Designing a minibinder for a Streptomyces acyl carrier protein

The surface this binder covered was a greasy patch of helices and loops, edged with acidic side chains. It belonged to an acyl carrier protein from an unclassified Streptomyces, and the binder was a helical miniprotein of 76 residues.

Target sequence: MTTTDEDLIRRLMDLIKERIAQAAGIDAGNLEDDVLLFPDLAPDLGIDIDAPDVHTDPQVSLDSLDILDMLVAFEESFGVRYRVAGEGAEAVSPGLIATPRRIASFILSTVPPEQVAAGLRARRPG

Starting binder: SEEEEEKALFKELFRFIIQAPKLFPRRLSDEDLKDIADESDAEFDEAENPEDKAAVVRQAFERIMEKIREYREENQ

Backbone model:
Amino acid sequence: MTTTDEDLIRRLMDLIKERIAQAAGIDAGNLEDDVLLFPDLAPDLGIDIDAPDVHTDPQVSLDSLDILDMLVAFEESFGVRYRVAGEGAEAVSPGLIATPRRIASFILSTVPPEQVAAGLRARRPG
Amino acid sequence: SEEEEEKALFKELFRFIIQAPKLFPRRLSDEDLKDIADESDAEFDEAENPEDKAAVVRQAFERIMEKIREYREENQ
Repeated sequence: MTTTDEDLIRRLMDLIKERIAQAAGIDAGNLEDDVLLFPDLAPDLGIDIDAPDVHTDPQVSLDSLDILDMLVAFEESFGVRYRVAGEGAEAVSPGLIATPRRIASFILSTVPPEQVAAGLRARRPG
Repeated sequence: SEEEEEKALFKELFRFIIQAPKLFPRRLSDEDLKDIADESDAEFDEAENPEDKAAVVRQAFERIMEKIREYREENQ
């Protein structure tokens, strides 16, 4: 992974955390990269809450609309396409979208870095 | 194994779809999501093998995402 890719994943996680903060009515500065976004749904979705890259935070609990709306916005911004197949690492699953880091990693695994960078530039003023 | 993997995918995606009416009381019409769930339940019951059942679940997810895209376009 290049230094540019490290910069992109950081910027993606920050963008994701800003959207989460707006949706949840909390301060983005308090959000961790590995915070579980939908703890109320996690038991029904088979999410391993003991995974080393998953943290729970009582202030963070998004509903499905917040999450799905954000995913659609990323289709618009980055051209990501969500595959719903019964197999393959590219298939969308609740586990792939459970934390800011996982979402950012998913986007970078499916969208060329230059396209991610273009989408990030379009969102910033100037 | 493949049957168990398909059952797990089906359970995860179907739970996400079914939970949507409980989770969208403020933003999307429960009727739109309920219609998708009812149609998907009927198609799932009619499908006779695991592959067709999995296809029904995948189609339900795609239909929910399309509804969200429509709402976003309407709200610009």

Every structure and binding change here came from computer prediction rather than lab measurement. Each step altered the best design so far, called the baseline, and was compared with it.

Step 1. R72W replaced a helix 3 arginine that formed salt bridges with target D69 and E76, lay against target V72 and A73, and sat near the like-charged target R19. The predicted consequence for complex formation was a loss. The model could not place the variant reliably, perhaps because tryptophan offered the acids no positive charge.

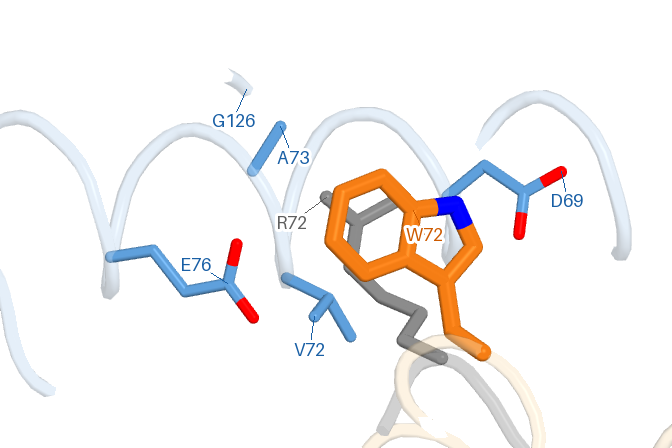
Binder R72W by target D69, V72, A73 and E76, with the old side chain gray, the new one orange and target residues blue. Each close-up shows one of several predicted models, with close polar atoms joined by dashes; the text follows the consensus of the predictions, so the two can differ.

Step 2. R27F/R72A changed the same arginine and a loop arginine that touched target L65 and paired with target D66. When it came to this pair, predicted binding got worse. No dependable pose emerged. Losing charges beside an acidic surface could explain that, though neither change was isolated.

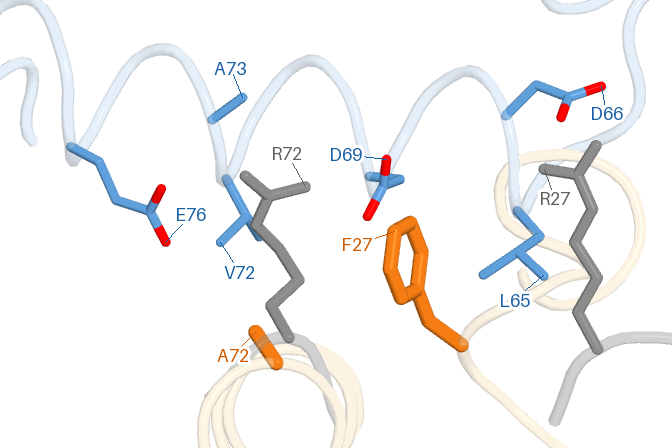
Binder R27F/R72A laid onto the earlier pose, near target L65, D66, D69 and E76.

Step 3. Q19L/R69K altered a helix 1 glutamine with no lasting target contact and a helix 3 arginine that rested on target V72 and bridged to target E75. Applied to the baseline, it disfavored binding in the model. The pose became uncertain. Lysine kept the charge, so arginine's reach may have mattered, but the leucine could equally have been responsible.

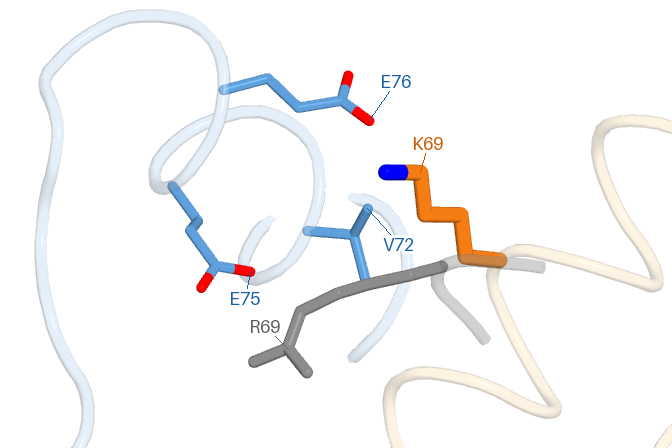
Binder R69K beside target V72, E75 and E76.

Step 4. R27A/R58M replaced the loop arginine beside target L65 and D66, plus a helix 3 arginine lying on target V84. The model expected binding to fall. With no trustworthy pose, the two effects could not be separated.

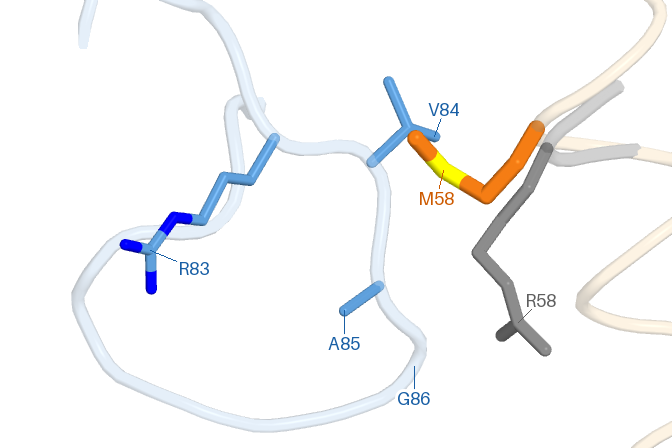
Binder R58M laid onto the earlier pose, beside target R83 through G86.

Step 5. F61Q swapped a helix 3 phenylalanine that leaned on target V84. The variant looked like a worse binder than the baseline in the prediction. Its placement was unreliable, probably because a polar amide was a poor substitute for a ring against that greasy loop residue.

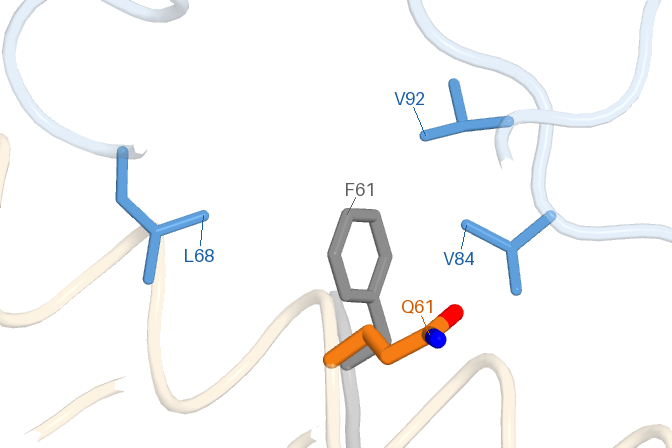
Binder F61Q laid onto the earlier pose, near target L68, V84 and V92.

Step 6. R15L/R58D replaced a helix 1 arginine hydrogen-bonded to the backbone of target D44, and the arginine on target V84. The resulting binder was predicted to be about as tight as the baseline, and was not kept. Binder L15 made no steady contact, while binder D58 touched target A85 and hydrogen-bonded to the backbone of target V84 and A85. Gains and losses may have cancelled.

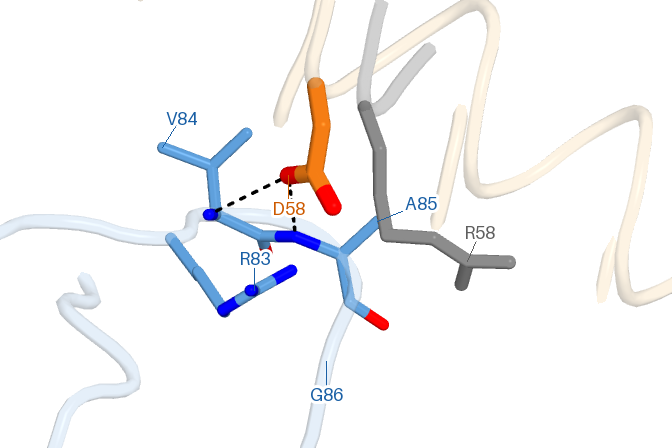
Binder R58D beside target R83, V84, A85 and G86.

Step 7. L23F/R58P changed a helix 1 leucine that only grazed target L41, along with the arginine on target V84. The computed effect on complex formation was a loss. The model settled on no clear pose. Proline may have disrupted helix 3, though the added ring could also have contributed.

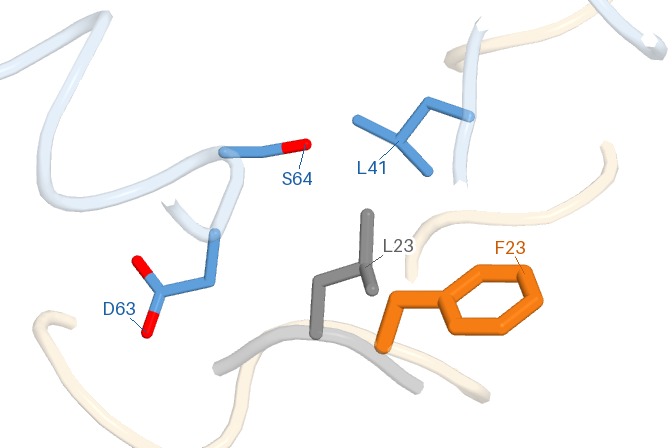
Binder L23F laid onto the earlier pose, near target L41, D63 and S64.

Step 8. R58M/M65W combined another change over target V84 with replacement of a helix 3 methionine nestled against target L68, V72 and Y82. Here, predicted binding got worse. The complex was poorly defined. A rigid tryptophan might have fitted less well than flexible methionine, but it was not tested alone in this step.

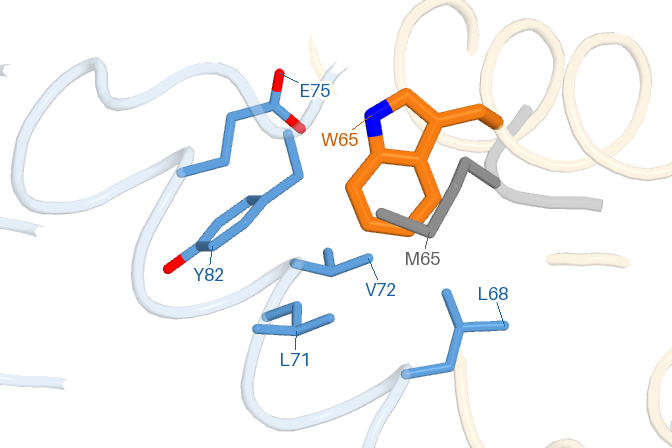
Binder M65W among target L68, L71, V72, E75 and Y82.

Step 9. F24H/R72G altered a loop phenylalanine that brushed target L65 and the arginine paired with target D69 and E76. On the baseline, these changes were computed to disfavor binding. No convincing pose remained. Like tryptophan and alanine, glycine could not supply the salt bridges, and it may also have loosened the helix.

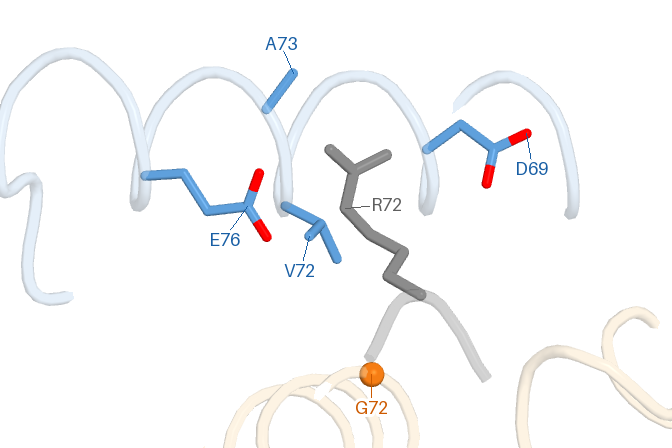
Binder R72G facing target D69, V72, A73 and E76.

Step 10. F16Y/L23Y changed a helix 1 phenylalanine seated against target L45, S64 and L68, and the leucine just reaching target L41. The model expected binding to drop. The pose was again in doubt. Burying a hydroxyl at binder position 16 could have been costly, although both designs with a ring at binder position 23 had fared poorly.

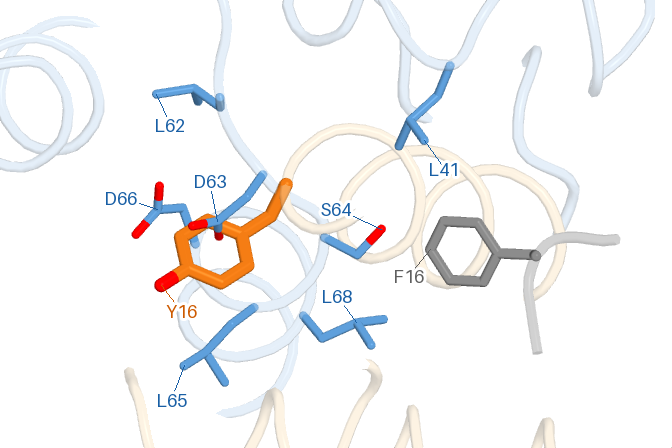
Binder F16Y laid onto the earlier pose, near target L41, S64, L65 and L68.

Step 11. R27D reversed the charge of the loop residue that touched target L65 and paired with target D66. In the model, this looked like a worse binder than the baseline. It could not be positioned with confidence. All three replacements here had removed the positive charge, and aspartate may additionally have repelled the target's nearby acids.

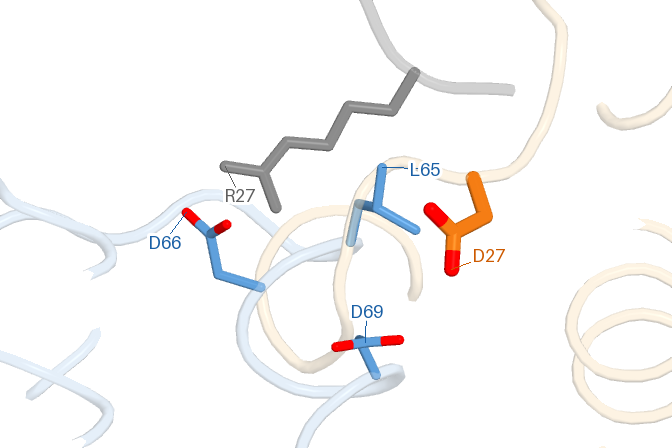
Binder R27D laid onto the earlier pose, near target L65, D66 and D69.

Step 12. L28R replaced a helix 2 leucine that rested on target L65. The result was a predicted tighter binder, and it became the baseline. Binder R28 found no steady partner, binder R27 let go of target L65 and D66, and binder L13 gained contact with target P94. The salt bridge from binder R27 was thus dispensable in this design. The contacts did not clearly explain the gain, though extra positive charge may have suited the acidic surroundings.

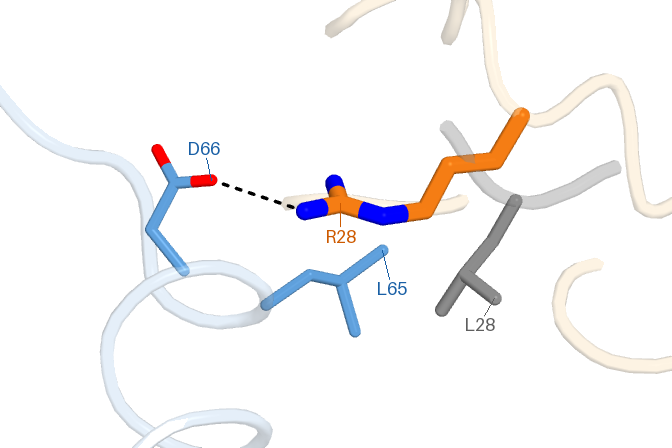
Binder L28R near target L65 and D66, with the old binder laid onto the new pose.

Step 13. E12P/L23K changed a helix 1 glutamate lying on target L45 and a leucine that by then had no regular contact. The predicted consequence for complex formation was a gain, and both changes carried forward. Binder P12 still lay on target L45, while binder K23 stayed unengaged. An uncharged ring may have suited that leucine better than an acid did, but the contacts left the cause open.

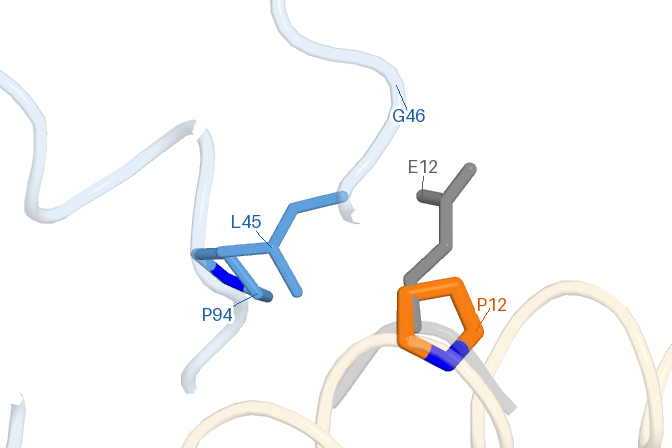
Binder E12P near target L45, G46 and P94.

Step 14. L13N/F61L replaced a helix 1 leucine touching target V84, V92 and P94, and the phenylalanine now against target Y82, V84 and V92. With this pair, modelled binding got far worse. The pose shifted: binder N13 lost steady contact, binder L61 met target L45 and V84, and binder R69 landed beside the like-charged target R81. Together the changes probably undermined a hydrophobic cluster holding the binder in register.

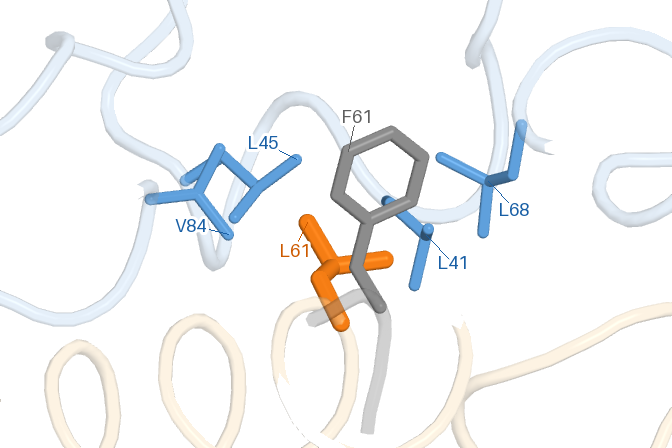
Binder F61L near target L41, L45, L68 and V84, with the old binder laid onto the new pose.

Step 15. M65W, now alone, replaced the methionine against target L68, V72 and Y82. Applied to the baseline, it strongly disfavored predicted binding. Tryptophan kept those partners, reached target L71 and hydrogen-bonded to target E75. However, binder I17, Q19 and P21 lost their respective contacts with target L68, L41 and L65. The bulky ring seemed to gain local contacts by prying helix 1 away.

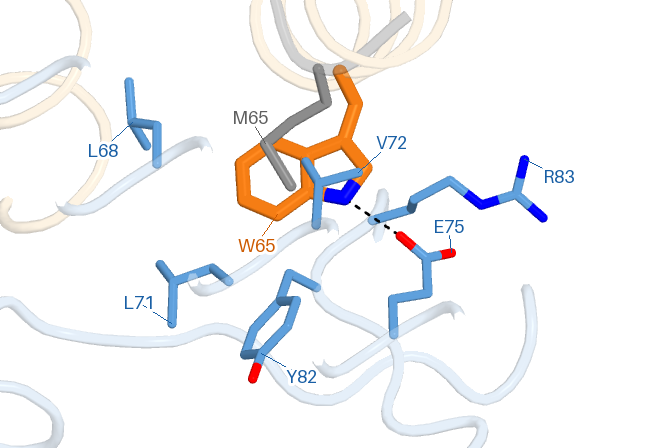
Binder M65W among target L68, L71, V72, E75, Y82 and R83.

Step 16. L9Y/Q19D changed two helix 1 residues, a leucine skimming target A85 and the glutamine that now touched target L41. The model expected binding to rise sharply, and this became the baseline. Binder Y9 lay against target V84, A85, V92 and S93 and hydrogen-bonded to the backbone of target A85 and V92. Binder D19 stayed on target L41. A ring with a polar tip plausibly suited the loop's greasy side chains and exposed backbone, though neither change was tried separately.

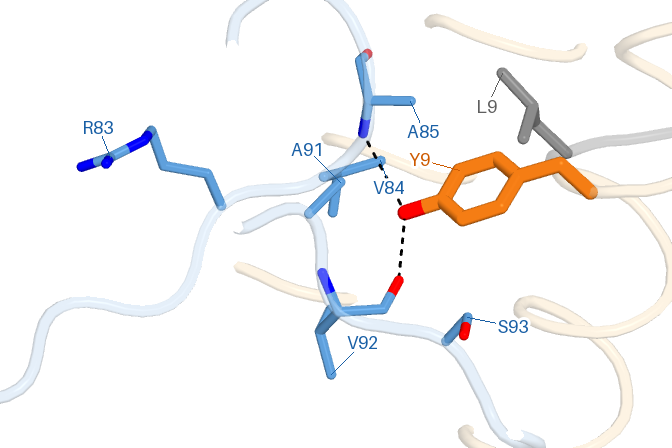
Binder L9Y beside target V84, A85, A91, V92 and S93.

Step 17. E51K/R69A altered a helix 3 glutamate with no persistent target contact and the arginine on target V72 and E75. The modelled variant looked like a far worse binder than the baseline. No reliable pose was found. Removing the salt bridge was a plausible cause, with the charge reversal at binder position 51 an unknown.

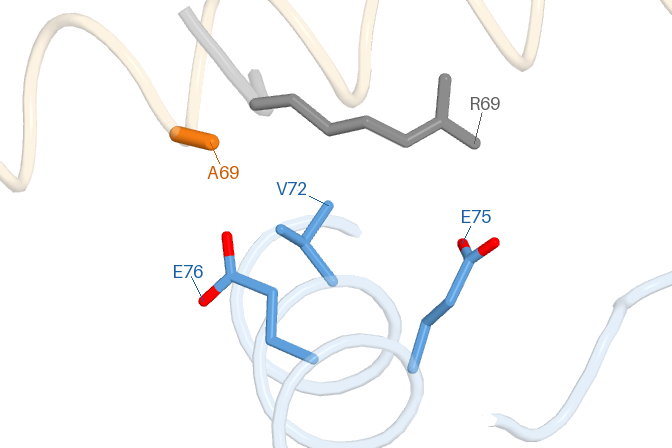
Binder R69A, from E51K/R69A, near target V72, E75 and E76.

Step 18. R69A by itself shortened the arginine that lay on target V72 and paired with target E75. The resulting binder was predicted to be far looser than the baseline. Alanine only brushed target V72 and E76, and distant binder Y9 lost its packing on target V84 and V92 and its hydrogen bond to target A85. This change was enough for a large loss without E51K, suggesting that the arginine steadied the whole pose.

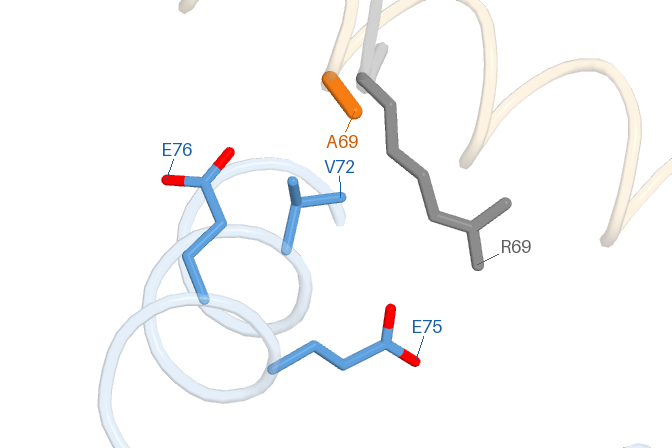
Binder R69A facing target V72, E75 and E76.

The best design came from step 16 and carried L9Y/E12P/Q19D/L23K/L28R. It was predicted to bind far better than the start, with a confidently modelled interface.

Final binder: SEEEEEKAYFKPLFRFIIDAPKKFPRRRSDEDLKDIADESDAEFDEAENPEDKAAVVRQAFERIMEKIREYREENQ

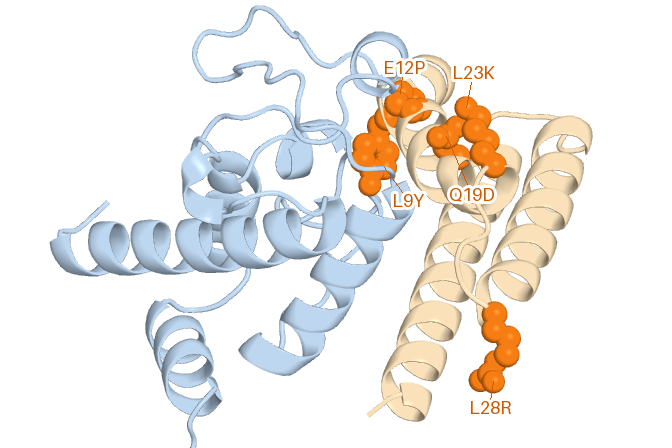
The final complex, with the target pale blue, the binder pale orange and side chains that differ from the start as orange spheres.

For this target, the predictions favored a hydrophobic center: binder F16 against target F38, L45, I67 and L68, binder L13 and F61 around target V84, and a flexible M65 against target L68, V72 and Y82. The best design added tyrosine at binder position 9, offering the target loop both packing and backbone hydrogen bonds. At the acidic edge, the predictions favored binder arginines, with R69 facing target E75 and R72 facing target D69 and E76. They argued against removing those arginines, putting an acid at binder position 27, making the hydrophobic center polar, or crowding binder position 65 with tryptophan.